The target is a DUF3168 domain-containing protein from Hyphomicrobiales.

Target sequence: MRTQGRRSMLEPTLALQTAIRTAVVNAPGVMALLEDDPSRVRAGSTKPDKTPAIIMSDGNTALHGHDYTSQRTAWVYLDLHIWTLDAGEDAAKEIAGAVTAALDKPMRIEGGECDHFRITASRFPRDPTPGYGHGVLSVEALIRWIV

Starting minibinder sequence: SDEEKDWEEYQKELNDLMNEALDEIDKIVKKYKNKEISDEELIKKVNELFKEAREKHKEILKKFEEKGVYFEEFGEEEPGGEGILARIILNMAQ

In silico complex, binder last:
Amino acid sequence: MRTQGRRSMLEPTLALQTAIRTAVVNAPGVMALLEDDPSRVRAGSTKPDKTPAIIMSDGNTALHGHDYTSQRTAWVYLDLHIWTLDAGEDAAKEIAGAVTAALDKPMRIEGGECDHFRITASRFPRDPTPGYGHGVLSVEALIRWIV
Amino acid sequence: SDEEKDWEEYQKELNDLMNEALDEIDKIVKKYKNKEISDEELIKKVNELFKEAREKHKEILKKFEEKGVYFEEFGEEEPGGEGILARIILNMAQ
């Protein structure tokens, strides 16, 4: 009976990844560090063909709470991997700072609400391949939608 | 384990779907910046793209269901709504 105004959502990880990428490629501070090339922000799990690049990792989604009506919630955990070459770890730190600044705002998603969004950690693991820099930003979000 | 492999395969399918959608968004934005399409046409194309992505996601879920593996399903978008992300993408392109 009350189906009017219902919205569906992409899988919560896909919805969050889309929102993150939109915020990042809409940030001049990040784009200047990515040669103004939005294709350098992608989903995946491996080192990219092009550097510098930001890879939005595989998500980890956990359902949260009971559905007393049509409402669903989920925690989404994912990493943003920053890969650089030749400019090394310092370049990865610079990009991580720009990304953190770009994501310091309310997160808007398609088909639902993002009740919580936070970068919880950053780290810069050493890569055994000479010349590579690597940054990792850990993200958590609470996504709510209607089914 | 088989469960971990199924999850990894599912995530790869989602990553491919996402990257296909991002590639299409970039093409739409390029056409917009070249003045080949209007503000309204950009919004419409991006909303159609998200609708197609949801349909492809359902196909991925069905593929795994045929193997007895079930992942969370999501409802369908109601007609007439414009996505907030489509508006943000328009603003980015301006």
């Amino acid at each position: 009976m009350r189906t009017q105004g219902r919205r569906s959502m992409l899988e919560p990880t896909l919805a969050l990844q889309t929102a993150i990428r939109t915020a990042v490629v809409n940030a001049p501070g990040v784009m200047a560090l990515l040669e103004d090339d939005p294709s350098r922000v992608r989903a995946g799990s491996t080192k990219p063909d092009k550097t510098p690049a930001i890879i939005m990792s595989d998500g980890n989604t956990a359902l949260h709470g009971h559905d007393y009506t049509s409402q669903r919630t989920a925690w989404v955990y994912l990493d943003l991997h920053i890969w650089t070459l030749d400019a090394g770890e310092d370049a990865a730190k610079e990009i991580a700072g720009a990304v953190t600044a770009a994501l310091d705002k309310p997160m808007r998603i398609e088909g639902g609400e993002c009740d919580h969004f936070r970068i919880t950690a950053s780290r810069f693991p050493r890569d055994p391949t000479p010349g590579y820099g690597h940054g990792v930003l850990s993200v958590e979000a609470l996504i709510r939608w209607i089914v | 384990s088989d469960e971990e492999k199924d999850w990894e395969e599912y995530q790869k399918e989602l990553n491919d779907l996402m990257n296909e959608a991002l590639d299409e968004i970039d093409k739409i934005v390029k056409k917009y910046k070249n003045k080949e399409i209007s503000d309204e046409e950009l919004i419409k194309k991006v909303n159609e793209l998200f609708k197609e992505a949801r349909e492809k996601h359902k196909e991925i879920l069905k593929k795994f269901e045929e193997k007895g593996v079930y992942f969370e399903e999501f409802g369908e978008e109601e007609p007439g709504g414009e996505g907030i992300l489509a508006r943000i993408i328009l603003n980015m392109a301006q």

All complexes described here are modelled, and the binding outcomes drawn from them are predictions, not measurements.

The first mutant has asparagine in place of Phe50, a residue of binder helix 2 that rests against target Thr18. Predicted binding is far weaker than for the starting design, which remains the current lead. The model finds no reliable placement for the mutant, possibly because a small amide cannot fill the space left by the aromatic ring.

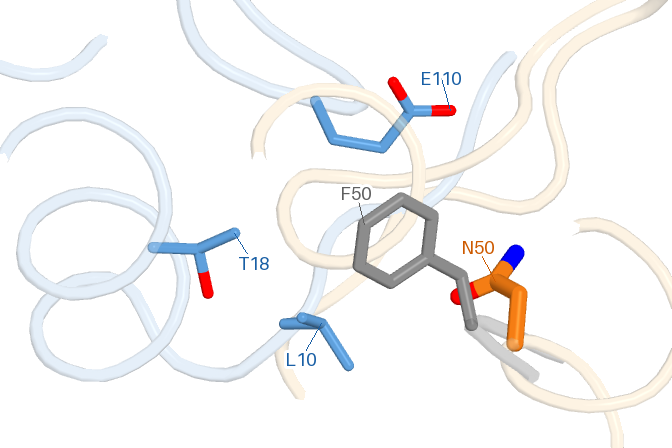
Asparagine (orange) in place of binder Phe50 (gray), overlaid on the earlier pose, with target Leu10, Thr18 and Glu110 in blue. Only one of the repeated predictions is pictured each time, with dashes for its possible hydrogen bonds; some don't hold up in repeat predictions, and the text doesn't count them.

Tyrosine in place of Ile84 alters a helix 3 residue that contacts target Arg108 and hydrogen-bonds through its backbone to target Glu110. This mutant ranks far lower. Its binding mode is uncertain, but the larger ring may be hard to accommodate where the binder backbone approaches the target so closely.

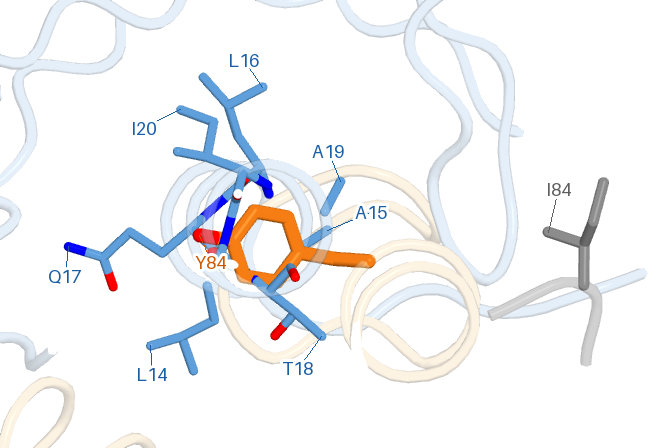
Tyrosine in place of binder Ile84, overlaid on the earlier pose, with target Leu14 through Arg21.

The next mutant carries phenylalanine in place of Glu78, a binder loop residue lying against target Arg6. The mutation is predicted to be strongly deleterious. No dependable complex emerges; one plausible cost is the removal of a negative charge beside the arginine.

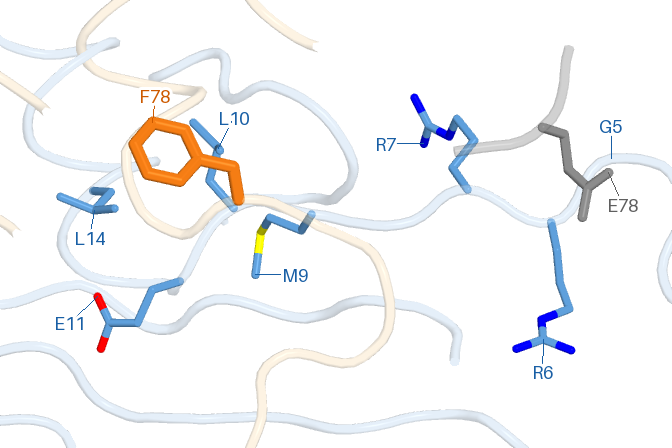
Phenylalanine in place of binder Glu78, overlaid on the earlier pose, with target residues including Arg6, Arg7 and Met9.

In binder helix 1, phenylalanine in place of Asn15 changes a residue that touches target Ala43 and Gly44 and hydrogen-bonds to target Asp58. The mutant is predicted to bind more weakly. Its contacts cannot be assigned reliably, although a phenyl ring's inability to replace that hydrogen bond is a likely factor.

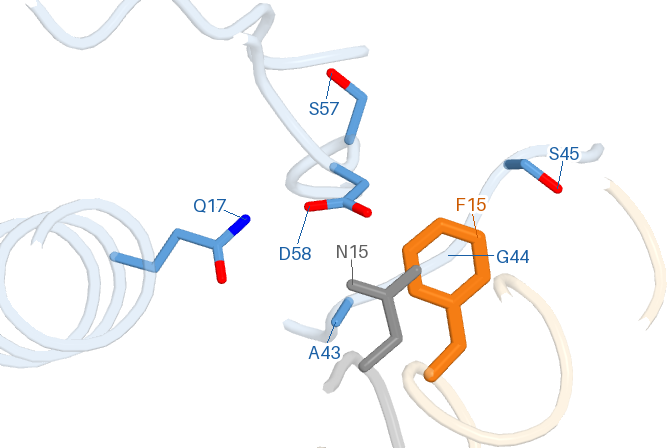
Phenylalanine in place of binder Asn15, with target residues including Ala43, Gly44 and Asp58.

Leucine in place of Ala21 enlarges a helix 1 residue that has no consistent contact with the target. Predicted binding is stronger, and this mutant becomes the current lead. Leu21 grazes target Leu10 and Thr18, while binder Glu76 loses a backbone hydrogen bond to target Ser8. The added nonpolar bulk may fill a gap, though such light contacts explain the gain only in part.

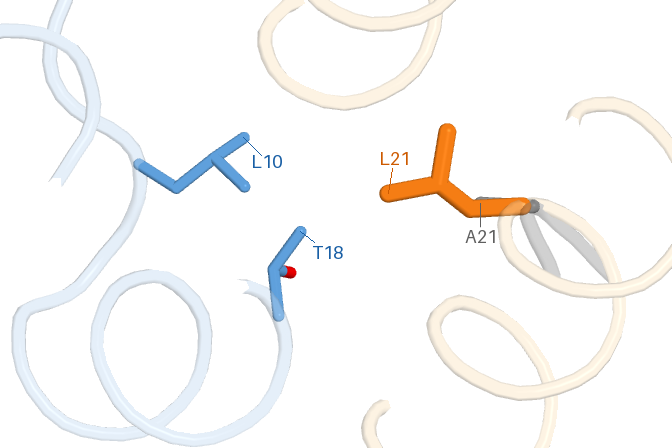
Leucine in place of binder Ala21, with target Leu10 and Thr18.

Alanine in place of Met92 shortens a helix 3 side chain that sits against target Asn26. The mutation is computed to be favorable and is carried forward. Ala92 meets the same asparagine, so the contacts offer no clear explanation. A long, flexible side chain may simply be unnecessary here.

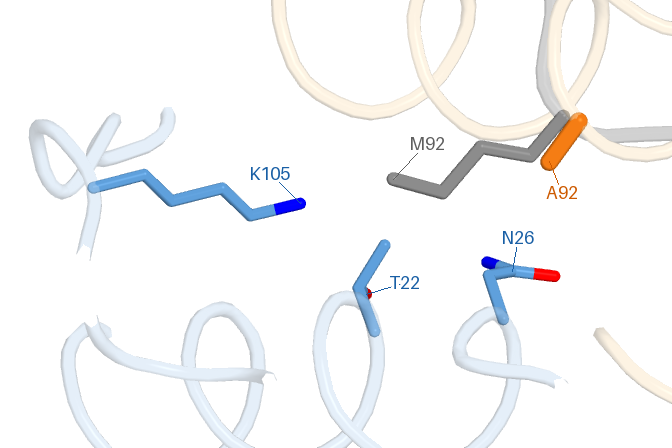
Alanine in place of binder Met92, with target Thr22, Asn26 and Lys105.

A double mutant combines glutamine in place of Arg54, in helix 2, with threonine in place of Glu82, in the loop. The arginine lightly touches target Ser8 and Leu10, and the glutamate brushes target Arg7 and Glu110. The mutant is predicted to bind more tightly and becomes the current lead. Gln54 hydrogen-bonds to the backbone of target Arg7 and Ser8, the Thr82 backbone bonds to target Glu110, and binder Glu77 gains a backbone-to-backbone bond with target Arg6. These bonds, or reduced repulsion near Glu110, could account for the gain, but neither mutation can be credited alone.

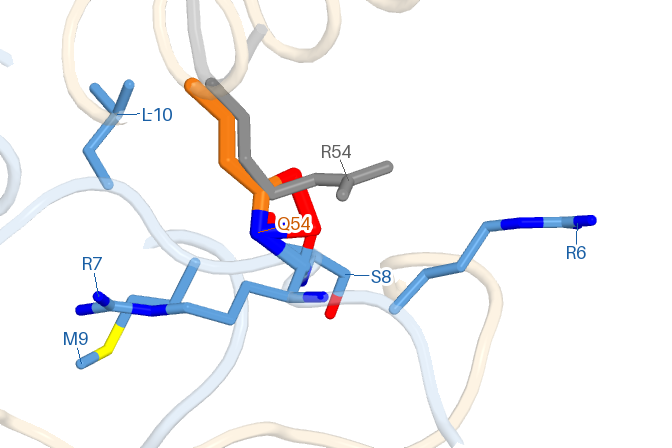
Glutamine in place of binder Arg54, with target Arg6 through Leu10.

Isoleucine in place of Gly83 adds a side chain to a binder loop residue whose backbone hydrogen-bonds to target Glu110. Predicted binding is much weaker than for the current lead, and the mutant has no well-defined position on the target. A β-branched residue probably disfavors the backbone shape or close approach that glycine allows.

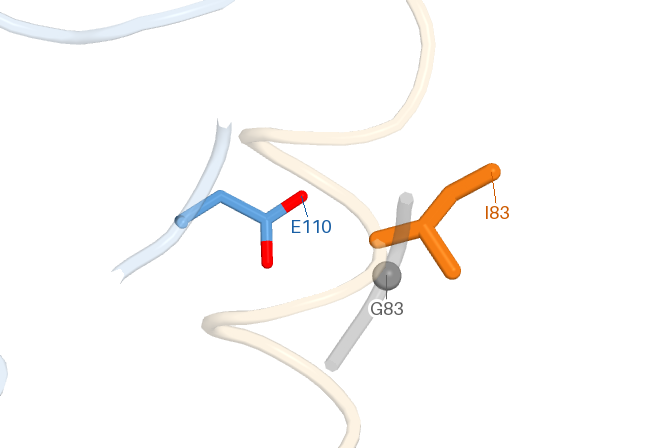
Isoleucine in place of binder Gly83, overlaid on the earlier pose, with target Glu110.

Glutamate in place of Asn19 is paired with leucine in place of Gly80. In helix 1, Asn19 contacts target Arg42 and Ala43 and hydrogen-bonds to the Ala43 backbone; in the loop, Gly80 just reaches target Ser8. The pair ranks far lower and yields no trustworthy arrangement. Either a lost amide hydrogen bond or a more restricted loop could be responsible.

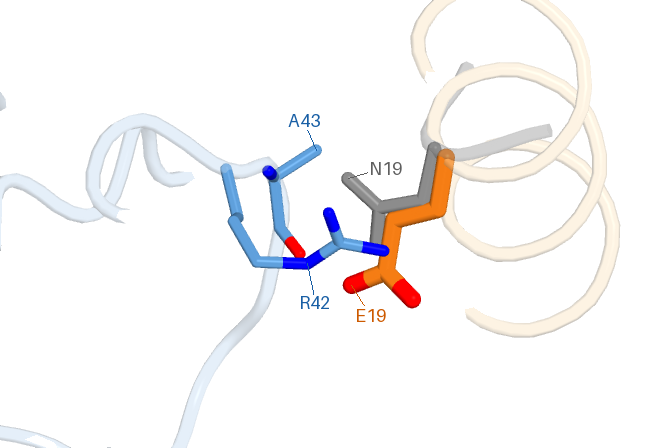
Glutamate in place of binder Asn19, overlaid on the earlier pose, with target Arg42 and Ala43.

Another mutant has serine in place of Ile84 and tryptophan in place of Leu85, both in helix 3. Ile84 contacts target Arg108 and Glu110, Leu85 lies against target Thr18, Ala19 and Thr22, and both backbones hydrogen-bond to Glu110. The combination is computed to be highly unfavorable. Ser84 keeps only a faint contact with Glu110, while Trp85 spreads across target Leu10, Ala15, Thr18, Ala19, Ile109 and Glu110. The binder shifts, and its Gln11, Met18 and His57 lose contact with target Asp58, Gln17 and Glu11, respectively. The indole may push the binder out of register, but its effect cannot be separated from that of the serine.

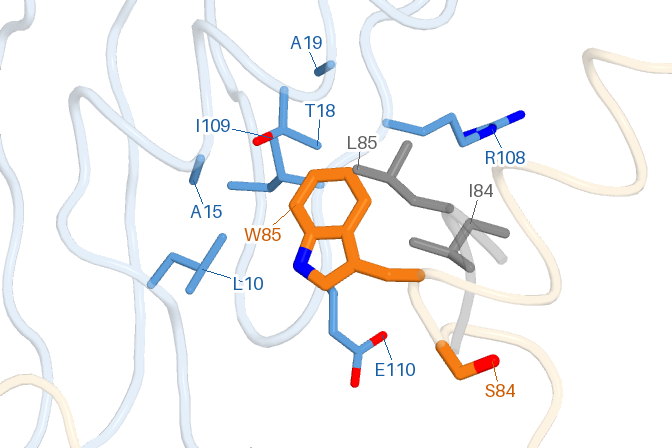
Tryptophan in place of binder Leu85 and serine in place of Ile84, with target residues including Thr18, Ala19, Arg108 and Glu110.

In the binder loop, glutamate in place of Phe74 accompanies arginine in place of Gly81. Phe74 nestles among target Glu11, Pro12, Thr61, Leu63 and Trp145, whereas Gly81 skims target Ser8 and Glu110. Predicted binding is weaker. Glu74 only brushes target Gln4 and Arg72, and Arg81 grazes target Glu110 through Gly112. The binder moves, bringing its Met18 against target Thr18 but breaking the backbone bond from its Thr82 to Glu110. Loss of aromatic packing is a plausible cause, though the arginine may contribute.

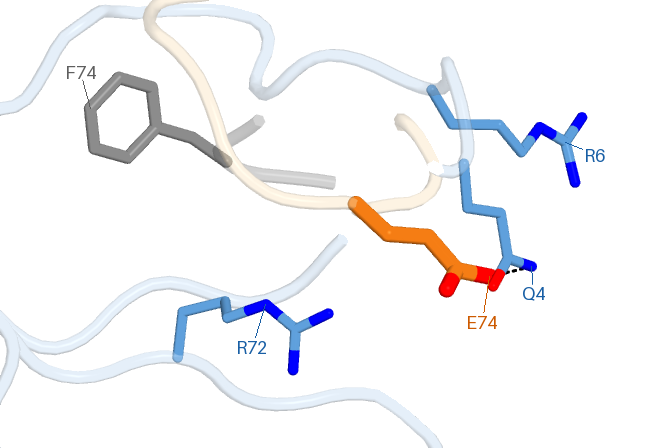
Glutamate in place of binder Phe74, with the old binder overlaid on the new pose beside target Gln4, Arg6 and Arg72.

Aspartate in place of Asn19 puts a charge on the helix 1 residue that touches target Arg42 and bonds to the backbone of target Ala43. This mutant is predicted to bind far more weakly, and its placement is unresolved. Aspartate is similar to asparagine in size but, like glutamate, cannot donate a side-chain hydrogen bond when charged. Both mutants at this position are therefore consistent with a need for the amide donor.

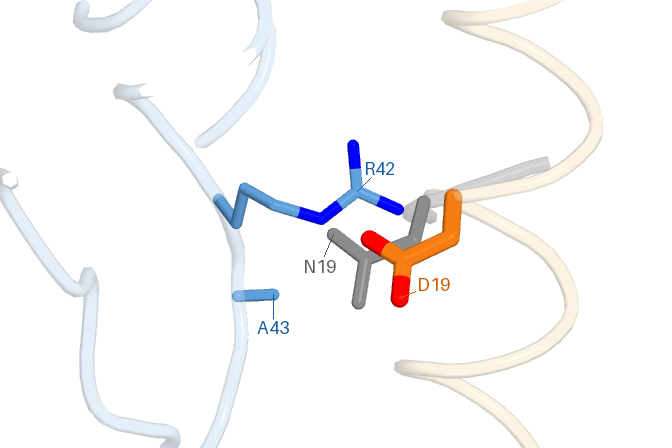
Aspartate in place of binder Asn19, overlaid on the earlier pose, with target Arg42 and Ala43.

Valine in place of Gln54 changes the helix 2 residue that hydrogen-bonds to the backbone of target Arg7 and Ser8. The mutation is predicted to be neutral, and the current lead keeps glutamine. Val54 leans on target Leu10 instead. Nonpolar contact may offset the lost bonds, or those bonds may contribute little.

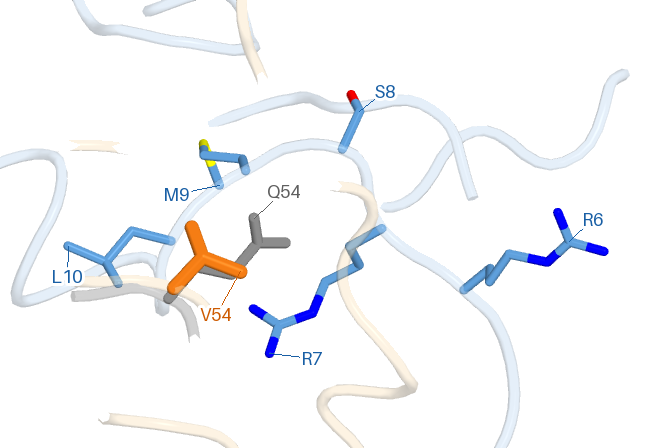
Valine in place of binder Gln54, with target Arg6 through Leu10.

Tryptophan in place of Pro79 alters a binder loop residue in marginal contact with target Arg6. The mutant ranks far below the current lead and cannot be positioned with confidence. So slight a contact hardly explains the drop; proline may help shape the loop, or tryptophan may be too large for the site.

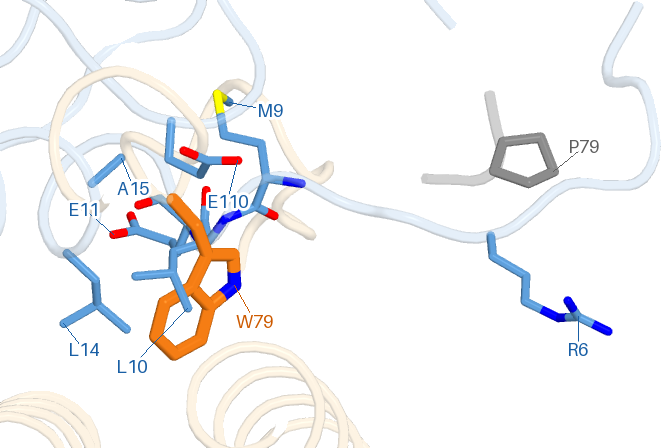
Tryptophan in place of binder Pro79, overlaid on the earlier pose, with target residues including Arg6, Met9 and Leu10.

Phenylalanine in place of Glu72 introduces a ring where the binder loop lightly meets target Thr61 and Leu63. Predicted binding is far weaker. No reliable complex is obtained, and the original contacts do not reveal why. A nearby target leucine is apparently not enough to make an aromatic residue suitable.

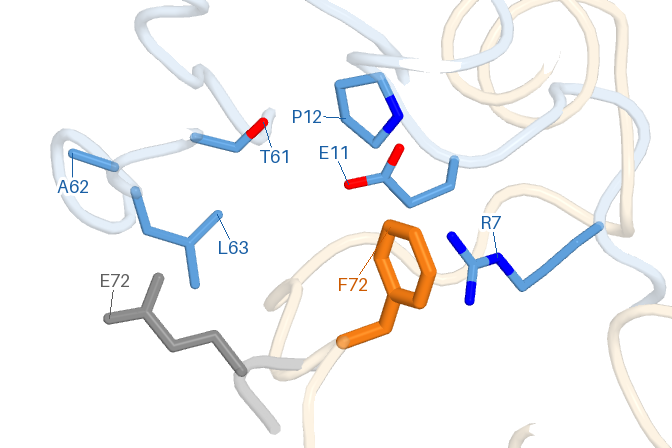
Phenylalanine in place of binder Glu72, overlaid on the earlier pose, with target residues including Pro12, Thr61 and Leu63.

Asparagine in place of Leu85 sets a polar group at the helix 3 position touching target Thr18, Ala19 and Thr22. The mutation is predicted to be strongly deleterious. Asn85 contacts target Glu110 and keeps its backbone bond there, but no longer rests on the target helix. Binder Glu77 also loses its backbone bond to target Arg6. The side chain appears to give up leucine's packing without gaining a hydrogen bond in return.

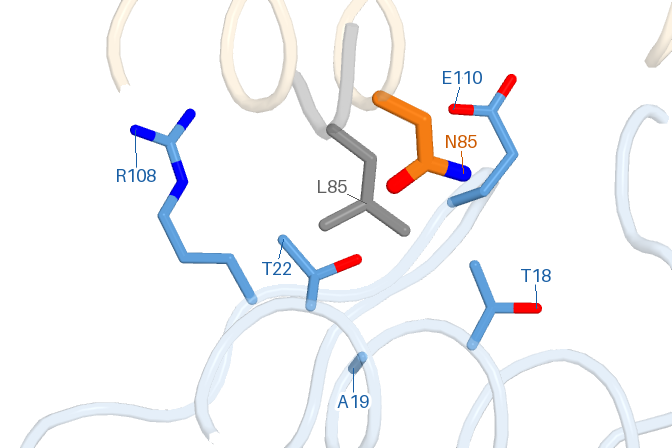
Asparagine in place of binder Leu85, with target Thr18, Ala19, Thr22, Arg108 and Glu110.

Glutamine in place of Leu85 presents an amide one methylene longer to the same patch of target Thr18, Ala19 and Thr22. This mutant ranks higher and becomes the current lead. Gln85 retains contact with Thr18 and Ala19 and the backbone bond to target Glu110, and it adds hydrogen bonds to Thr22 and the backbone of target Arg108. Elsewhere, binder Phe50 gains contact with target Leu10, binder Ile88 meets target Thr22, and binder Thr82 adds a side-chain bond to Glu110.

Glutamine seems long enough to preserve packing while reaching polar partners that asparagine misses. The bond between binder Glu77 and target Arg6 is lost here too, so its loss alone is unlikely to explain the asparagine result.

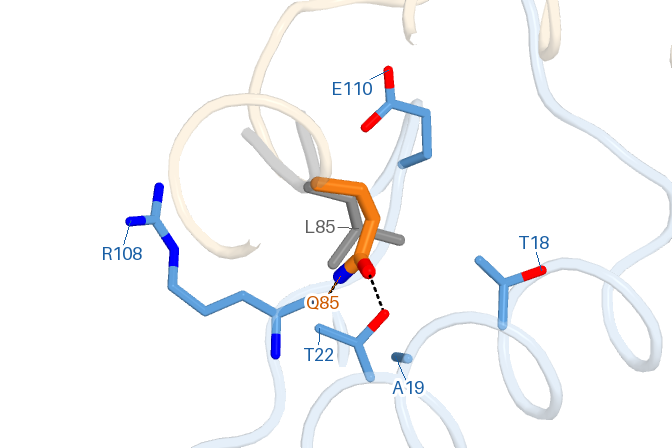
Glutamine in place of binder Leu85, with target Thr18, Ala19, Thr22, Arg108 and Glu110.

Tyrosine in place of Thr82 changes a binder loop residue that hydrogen-bonds to target Glu110 through both backbone and side chain. The mutation is computed to be unfavorable and is not retained. Tyr82 merely grazes target Glu110 and Gly111, and binder Ile88 loses contact with target Thr22. The tyrosine hydroxyl probably lies too far from the backbone to reproduce threonine's grip.

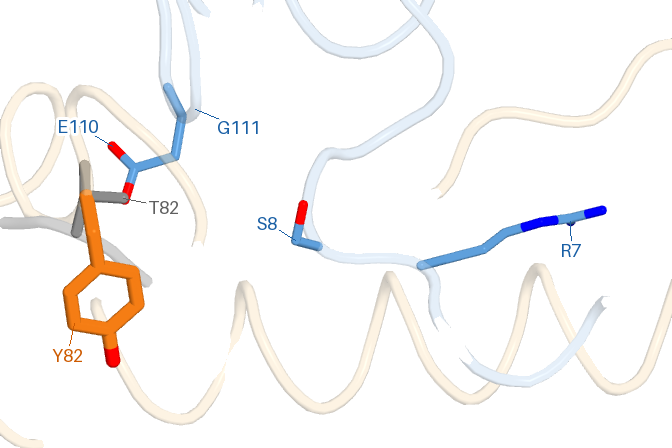
Tyrosine in place of binder Thr82, with target Arg7, Ser8, Glu110 and Gly111.

The best design overall carries Leu21, Gln54, Thr82, Gln85 and Ala92. It is predicted to bind far more tightly than the starting design, and its interface is modelled with confidence.

Final sequence: SDEEKDWEEYQKELNDLMNELLDEIDKIVKKYKNKEISDEELIKKVNELFKEAQEKHKEILKKFEEKGVYFEEFGEEEPGGTGIQARIILNAAQ

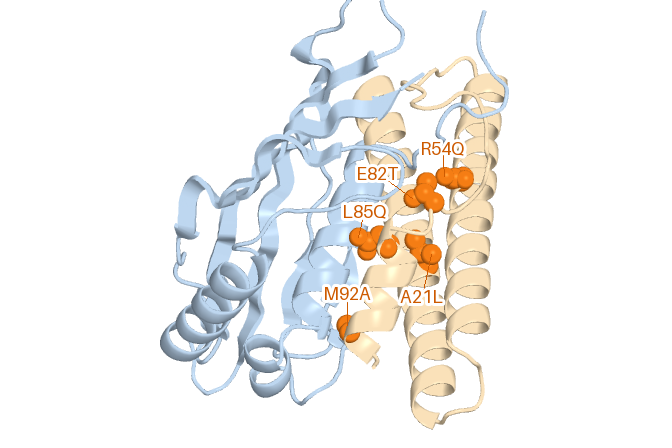
The whole final complex, with the target in pale blue, the binder in pale orange and side chains that differ from the start as orange spheres.

The predictions favor a binder that holds target Glu110 with the backbone of residues 82 to 85. The preferred residues are a compact threonine at 82, glycine at 83, isoleucine at 84 and glutamine at 85, which both packs and hydrogen-bonds. On binder helix 1, they favor amides at 15 and 19, bonding to target Asp58 and the Ala43 backbone. Binder Asp23 and Asp26 form modelled salt bridges with target Arg42 and Arg21, although no mutant tests them.

Nonpolar contact comes from binder Leu21 and Phe50 near target Leu10 and Thr18, and from binder Phe74 against target Pro12, Leu63 and Trp145. Binder position 54 accepts glutamine or valine, and alanine is preferred to methionine at 92. The predictions argue against acidic residues at 19, asparagine at 50 or 85, a branched side chain at 83, and the aromatic replacements tried at 15, 72, 78, 79, 82 and 84.